# Reading the interface between a minibinder and a PadR family regulator

The target, a PadR family transcriptional regulator from Natrialbaceae: MYADSNDTDKRNATSKNTRNSRNGDIQSIAADLTKFQVRILAILAADDRYGLAVKEELSEYYGEEINHGRLYPNLDDLVGQELVDKSELDKRTNNYAISPKGKAALEYEMEWLEEQITEGDGE

The starting minibinder, of 82 residues: SEDYAGLTVEEVMELVERMERGNVSSIEVAFFLDFLAYAYYSPESSEIPPFKNLSEEERRRIEEAIRRLEALLKRLRAEEAQ

Predicted structure:
């Protein structure tokens, strides 16, 4: 039928498989996370928090005060990627919770790192 | 009050002053600080009245309010830990 396009059909099928993987591509998402964002996800995986609480936990981790101007844009970026769910804690304060997609991205990063460490173990 | 929606920059400054003079808890200060810092620093802040289209002077005033609330929060937490 499509003798000239049989290879194209197979490439299209491969592209569709890649596109399906890409539509929930945890690997690509995890690879694009900054260290700062990974740590935000880790903090939220332990428990939901409002923004200032995330800032304070990051400050403790880094051993220095984290700027509001660094924190909130990163929280919004994670929300925009659907890695973090934002809701209203009360009428004025946002609550942040790691989403299932965010947890999957975090777990991918952790597992990849663990694999590298384990495979590099020469004793 | 408990409703921060619709506050003008001047009303924000007045509320900060009231909190500094009053007997407020660290939690109350933390929630107001979180609201204000989010409203000011979030890329979505252009959608949150009254912080749309802030002048340079108004930005400086809000940044001052944030600094004062941070200082107040540290003081109150130290007092509550004693």
């Amino acid at each position: 039928m499509y003798a000239d396009s049989n290879d194209t059909d197979k490439r299209n099928a491969t592209s569709k498989n890649t596109r399906n993987s890409r539509n929930g591509d945890i690997q690509s998402i995890a690879a694009d996370l900054t260290k700062f964002q990974v740590r935000i996800l880790a903090i939220l995986a332990a428990d939901d928090r409002y923004g200032l609480a995330v800032k304070e936990e990051l400050s403790e981790y880094y051993g220095e005060e984290i700027n509001h101007g660094r924190l909130y844009p990163n929280l919004d970026d994670l929300v925009g990627q659907e890695l973090v769910d934002k809701s209203e804690l009360d009428k004025r304060t946002n609550n942040y919770a790691i989403s299932p997609k965010g947890k999957a991205a975090l777990e991918y990063e952790m597992e990849w790192l663990e694999e590298q460490i384990t495979e590099g173990d020469g004793e | 009050s408990e409703d921060y929606a619709g506050l003008t920059v001047e009303e924000v400054m007045e509320l900060v002053e009231r909190m500094e003079r009053g007997n407020v808890s660290s939690i109350e200060v933390a929630f107001f600080l979180d609201f204000l810092a989010y409203a000011y620093y979030s890329p979505e802040s252009s959608e949150i009245p009254p912080f749309k289209n802030l002048s340079e002077e108004e930005r400086r005033r809000i940044e001052e309010a944030i600094r004062r609330l941070e200082a107040l929060l540290k003081r109150l937490r130290a007092e509550e830990a004693q």

The site on the target had a helical part, presenting Leu52, His68, Tyr72 and Pro73 among the acidic Glu56, Glu65 and Asp76. Beside it lay the loop residue Tyr50 and a pair of strands running from Lys86 to Tyr96, with Lys91 and Arg92 around their turn. The binder faced this surface with its second helix, part of its third, and two loops.

All structures here were computed, and every statement about binding rests on a predicted score for the interface, with nothing measured. Each design was made from, and compared with, the best one so far, called the parent.

## Y38L and K74Q

On the binder's second helix, Tyr38 lay against target Tyr72 and hydrogen-bonded to Lys86, while Lys74 on the third had no lasting partner. With Y38L and K74Q, the design came out far behind in the prediction. Leu38 still met Tyr72 but could not bond to Lys86, and Gln74 only grazed target Glu65. Losing the tyrosine was the likelier cause, though neither edit was tested alone.

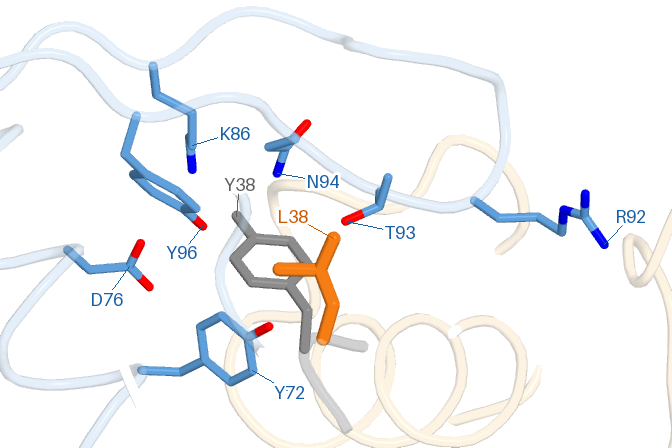
Y38L, with the old side chain in gray, the new one in orange, and target residues including Tyr72 and Lys86 in blue. The close-ups each come from a single predicted structure, whose polar contacts are dashed; only those that persist from model to model count as bonds in the text.

## A37L

A37L enlarged a binder alanine that rested on target His68 and Tyr72. Predicted affinity was essentially unchanged, and the parent stayed. Leucine touched the same two rings, with small gains and losses elsewhere, so there seemed to be room for it but little to gain.

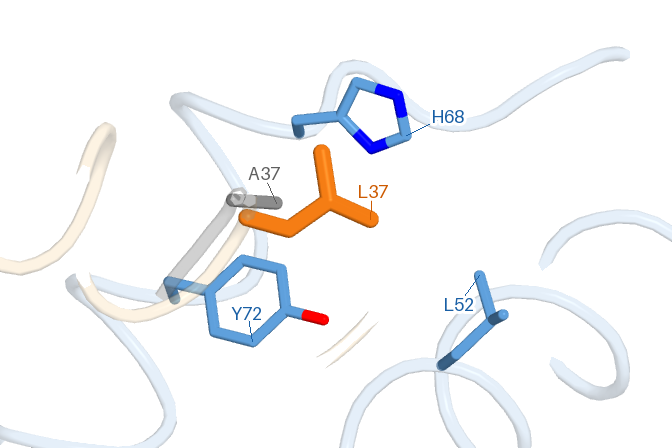
A37L beside target Leu52, His68 and Tyr72.

## F31L

Binder Phe31, on the second helix, sat against target Tyr50 and Thr93. The F31L design was inferior by the score. Leucine kept both partners, so the contacts alone did not explain the drop; a flat ring may have covered that surface better than a branched chain.

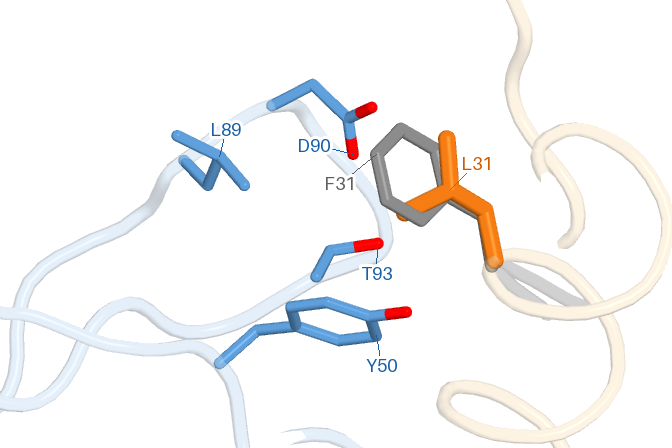
F31L with target Tyr50, Leu89, Asp90 and Thr93.

## F35A and E70K

F35A removed a binder ring that only brushed target Arg92. E70K replaced a third-helix glutamate that hydrogen-bonded to target His68 and lay near the similarly charged Glu65. The design came out level with the parent in the prediction and was not kept. Lys70 formed a salt bridge with Glu65, but lost the His68 bond and approached target Lys55, perhaps exchanging one repulsion for another. Ala35 made only glancing contact with target Thr93.

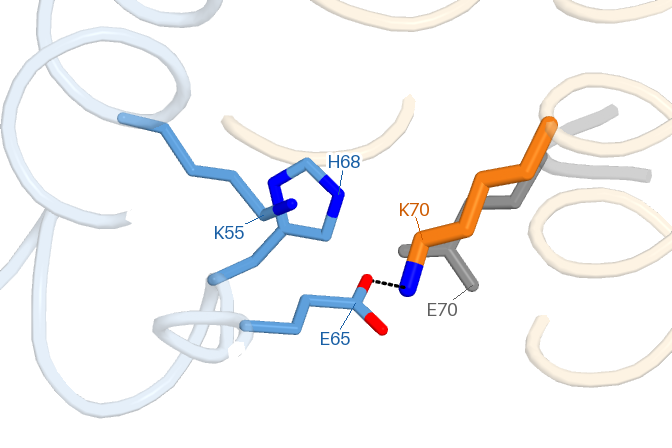
E70K among target Lys55, Glu65 and His68.

## I66Y and E70N

I66Y and E70N changed two binder neighbours of target His68: Ile66 just reached it, and Glu70 bonded to it. Predicted affinity was much lower. Tyr66 now lay against His68 and hydrogen-bonded to it, while Asn70 held no partner. Binder Leu33 lost His68 and Tyr41 lost target Tyr72, but both losses had also occurred in the previous design, so the contacts left this result unexplained.

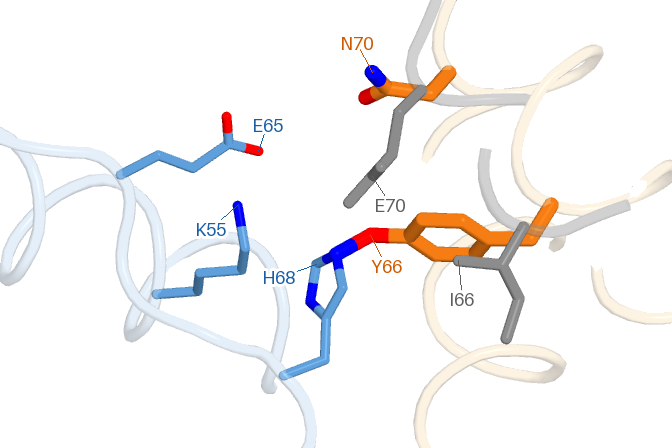
I66Y and E70N near target Lys55, Glu65 and His68.

## D3H and E44D

D3H and E44D altered the binder's loops, where Asp3 skimmed target Arg92 and Glu44 formed a salt bridge with target Lys86, close to Asp76. By the score, the design was about equal to the parent, which remained. His3 was just as peripheral. The shorter Asp44 lost the bridge but settled against Asp76 with a backbone hydrogen bond, possibly an even trade.

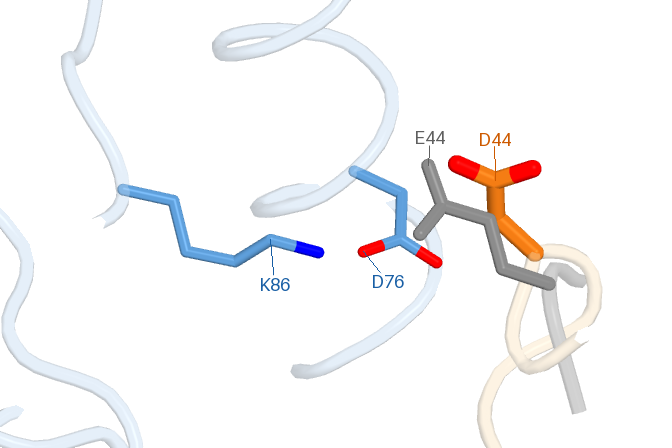
E44D with target Asp76 and Lys86.

## D34L

Binder Asp34 sat against target Tyr50 and Leu52, hydrogen-bonding to the Leu52 backbone and to Tyr72. D34L put the design far behind in the prediction, and the complex could no longer be modelled reliably. Leucine is of similar size but its side chain cannot accept hydrogen bonds, so it probably would have covered those polar groups without satisfying them.

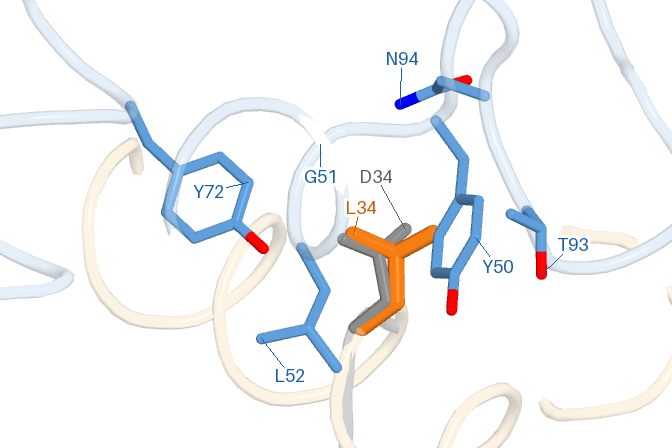
D34L laid onto the parent's pose, with target residues including Tyr50, Gly51, Leu52 and Tyr72.

## L73V

L73V shortened a residue on the binder's third helix that lightly touched target Leu52 and Glu56. Predicted affinity was lower. Val73 made no persistent contact, and binder Asp34 shifted its packing from target Leu52 to Thr93. Valine's shorter reach, or its poorer fit in a helix, may have weakened support for this edge of the interface.

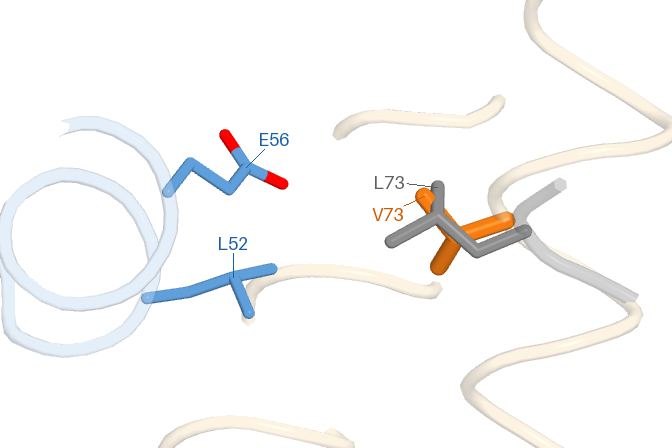
L73V opposite target Leu52 and Glu56.

## A30Y and A37V

A30Y and A37V enlarged two binder alanines: Ala30 was just within reach of target Tyr50 and Leu52, and Ala37 lay on His68 and Tyr72. The design was greatly inferior by the score and had no dependable placement on the target. Since position 37 had accepted leucine, crowding by Tyr30 was plausible, although valine branches closer to the backbone and could also have interfered.

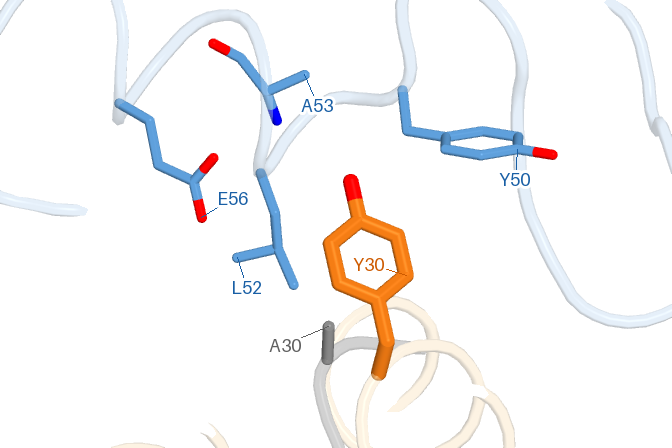
A30Y with target Tyr50, Leu52, Ala53 and Glu56.

## A37R and Y38Q

Binder Ala37 and Tyr38 both met target Tyr72, with the first also touching His68 and the second bonding to Lys86. After A37R and Y38Q, predicted affinity was far lower. The modelled arrangement was too uncertain to read. Long polar chains presumably made a poor cover for the Tyr72 ring, but their separate effects were unknown.

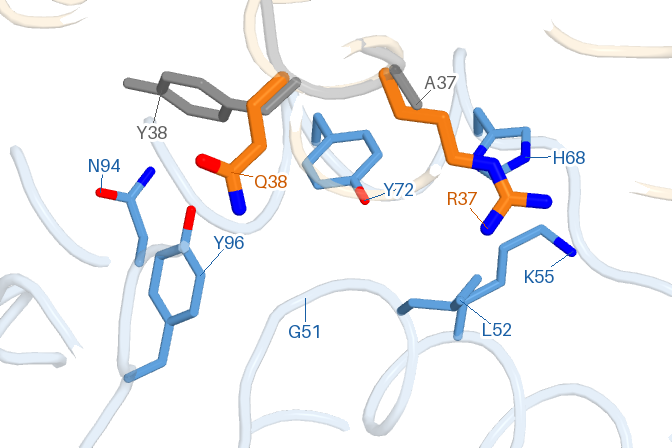
A37R and Y38Q superimposed on the parent's pose, with target residues including Lys55, His68 and Tyr72.

## D3E and F31N

D3E lengthened the binder acid at the fringe of target Arg92, and F31N replaced the ring lying on target Tyr50 and Thr93. This design finished far behind in the prediction. Glu3 gained a salt bridge with Arg92, while Asn31 touched Arg92 in place of both former partners. The new charge pair apparently could not make up for the lost packing.

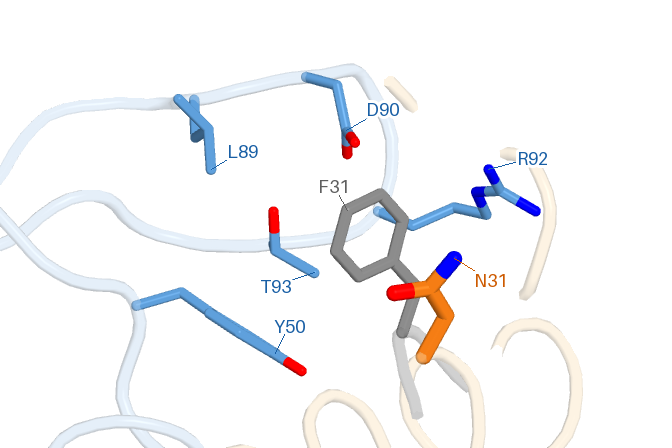
F31N with target Tyr50, Leu89, Asp90, Arg92 and Thr93.

## F31S and E70R

F31S and E70R replaced the binder's ring on target Tyr50 and Thr93 and its glutamate bonded to His68. The result was much inferior by the score, with no trustworthy model of the complex. Lysine had been tolerated at 70 alongside F35A, which made the small, polar Ser31 the stronger suspect without clearing the arginine.

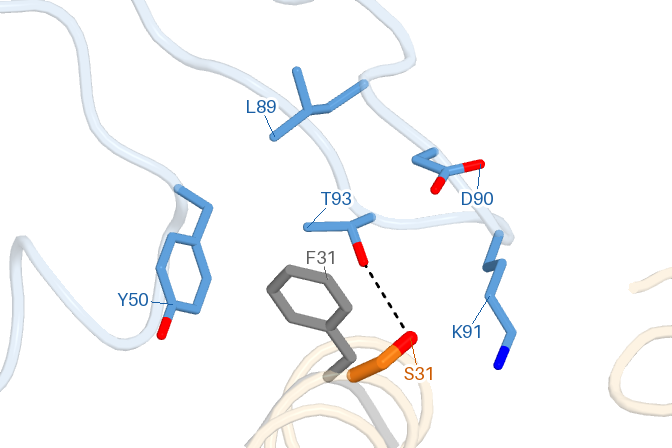
F31S near target residues including Tyr50, Leu89 and Thr93.

## F31Y and S45G

F31Y added a hydroxyl to the binder ring on target Tyr50 and Thr93, and S45G changed a loop serine with no regular target contact. The design came out ahead in the prediction and became the parent. Tyr31 kept both partners and reached target Leu89. Gly45 stayed off the target, but neighbouring Glu44 gained a backbone hydrogen bond to target Asp76. Broader ring contact, a more pliable loop, or both could have helped.

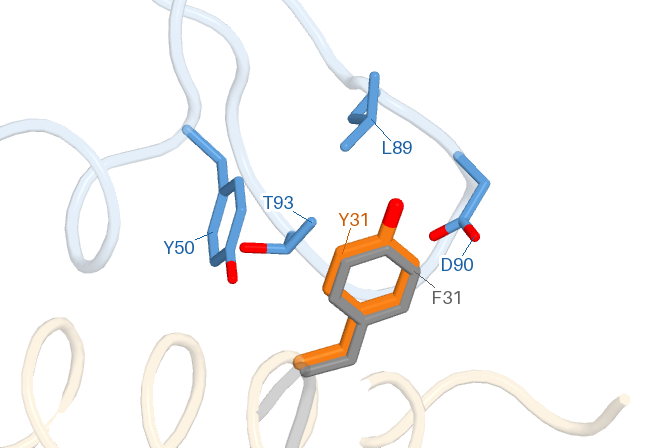
F31Y with target Tyr50, Leu89, Asp90 and Thr93.

## D3Y

In this parent, binder Asp3 rested against target Lys91. With D3Y, predicted affinity was higher, and the edit was carried forward. Tyr3 lay along target Arg92 and made a backbone-to-backbone hydrogen bond with Lys91, while binder Asp34 added packing against target Tyr72 and Thr93. Aromatic rings sit well against arginine, and this pairing probably steadied the binder's N-terminal loop.

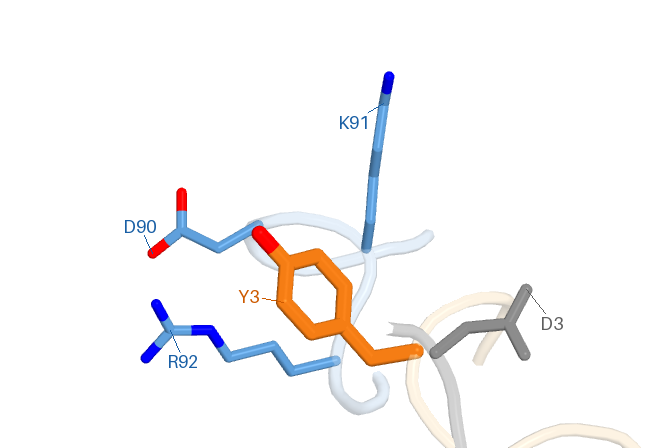
D3Y beside target Asp90, Lys91 and Arg92.

## Y3D and R61M

Y3D removed the binder tyrosine engaging target Lys91 and Arg92, and R61M changed a third-helix residue outside the interface. The design fell behind in the prediction. Neither new residue held on to the target, although binder Tyr38 gained contact with target Asp76. Undoing D3Y seemed enough to explain the loss, leaving the effect of Met61 uncertain.

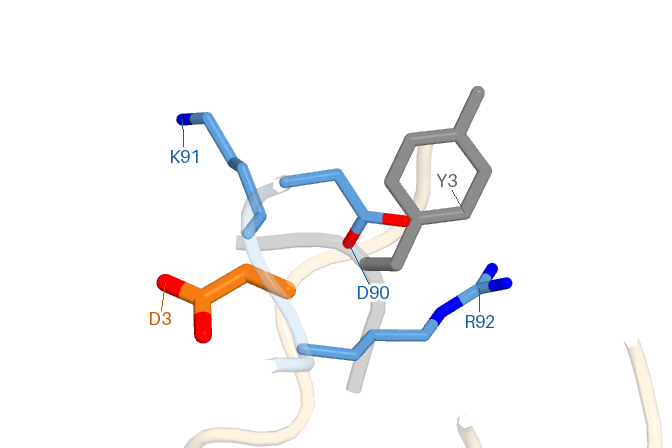
Y3D beside target Asp90, Lys91 and Arg92.

## Y3D and Y31L

Y3D and Y31L replaced two binder rings: Tyr3 at target Lys91 and Arg92, and Tyr31, which in this parent spanned target Tyr50, Leu89, Arg92 and Thr93. Predicted affinity was much lower. Asp3 touched only Lys91, and Leu31 only Thr93. Both edits probably contributed, since single changes had favored an aromatic residue at each position.

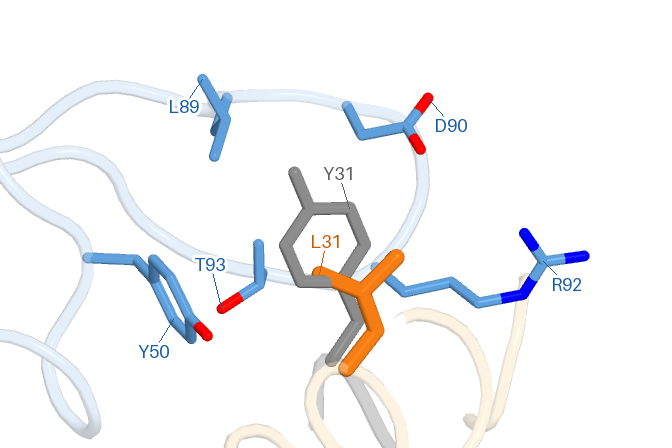
Y31L with target Tyr50, Leu89, Asp90, Arg92 and Thr93.

## D34T and E44N

D34T and E44N neutralized two binder acids. Asp34 had hydrogen-bonded to the target's Leu52 backbone, Tyr72 and Thr93, and Glu44 had engaged target Lys86 and Asp76. By the score, the design was far inferior. Thr34 touched target Tyr50 and Gly51 without any of those bonds, Asn44 merely leaned on Asp76, and binder Tyr3 lost its hold. Given D34L, the missing carboxylate at 34 was probably the larger problem.

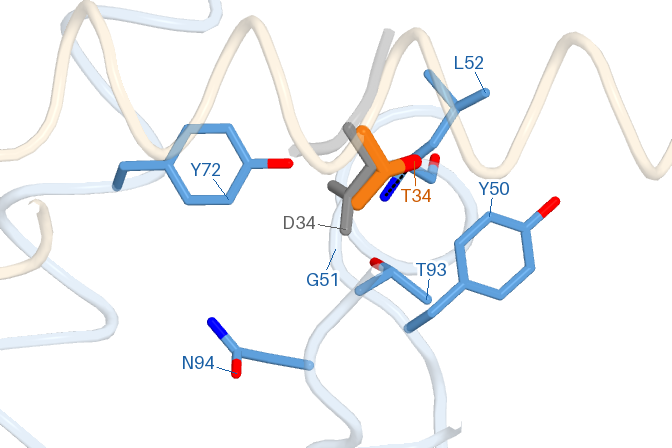
D34T among target residues including Tyr50, Gly51, Leu52, Tyr72 and Thr93.

## M19W and Y40L

M19W and Y40L changed residues on the binder's first and second helices, neither in sustained contact with the target. The design was superior by the score and became the parent. Both new side chains also stayed off the target, yet binder Asp34 gained a hydrogen bond to the target's Gly51 backbone, and binder Tyr38 reached target Asn94. Repacking within the binder may have adjusted the second helix, but no direct contact explained the gain, and neither edit was isolated.

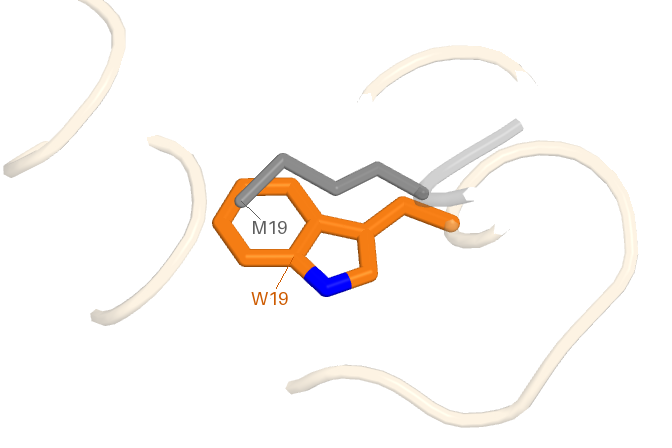
M19W, with no target residue near enough to be drawn.

## Y41T

Binder Tyr41, at the end of the second helix, covered target His68, Gly69 and Tyr72. Y41T left the design behind in the prediction. Threonine retained His68 and Gly69 but lost Tyr72, suggesting that it was too short to span this stretch of target helix.

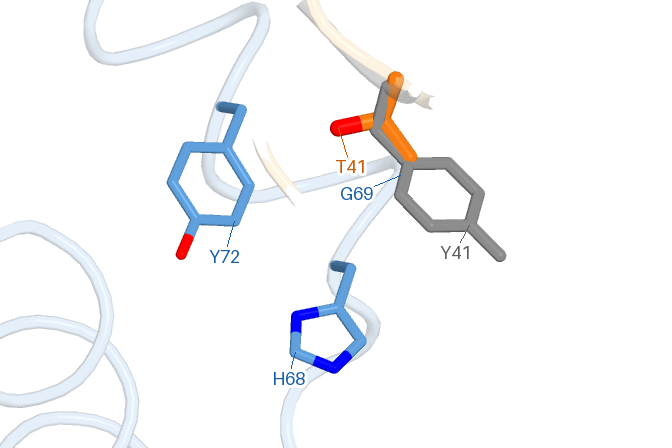
Y41T against target His68, Gly69 and Tyr72.

## The best design and what the target wants

The best design in the series carried D3Y, M19W, F31Y, Y40L and S45G: SEYYAGLTVEEVMELVERWERGNVSSIEVAYFLDFLAYALYSPEGSEIPPFKNLSEEERRRIEEAIRRLEALLKRLRAEEAQ

Its predicted affinity was far higher than that of the starting design, and its interface was modelled with confidence.

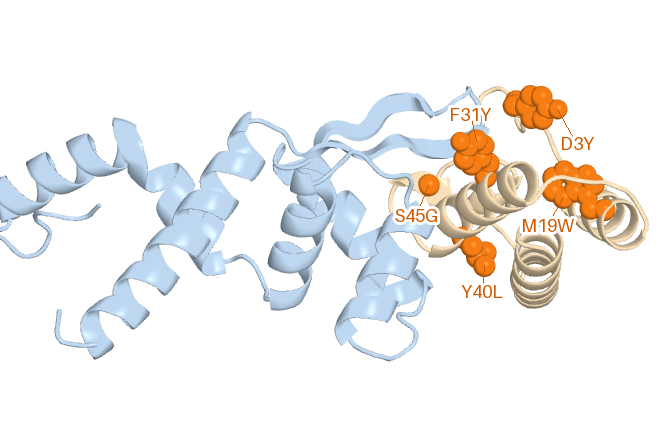
The whole final complex, with the target in pale blue, the binder in pale orange, and side chains that differ from the start as orange spheres.

The predictions favored a binder helix presenting an aspartate surrounded by aromatic rings. In the best design, Asp34 hydrogen-bonded to the target's Gly51 and Leu52 backbone and to Tyr72 and Thr93. Around it, the preferred residues were an aromatic at 31 against target Tyr50, Leu89 and Thr93, a tyrosine at 41 across His68, Gly69 and Tyr72, and, on the evidence of paired edits, a tyrosine at 38 linking Tyr72 and Lys86.

At the edges, the predictions favored tyrosine at binder position 3 against target Arg92, and leucine over valine at 73. Position 37 accepted alanine or leucine. Gly45, Trp19 and Leu40 belonged to favorable pairs, but their individual worth remained unknown. The charged rim seemed more forgiving, since designs that gained a salt bridge at 70 or lost one at 44 scored about the same as their parent.

The changes to avoid, by these predictions, were replacing the carboxylate at 34 and exchanging the interface rings for smaller aliphatic or polar side chains. Bulk at 30, valine or arginine at 37, and Tyr66 with Asn70 also called for caution, although each appeared only in a design with two edits.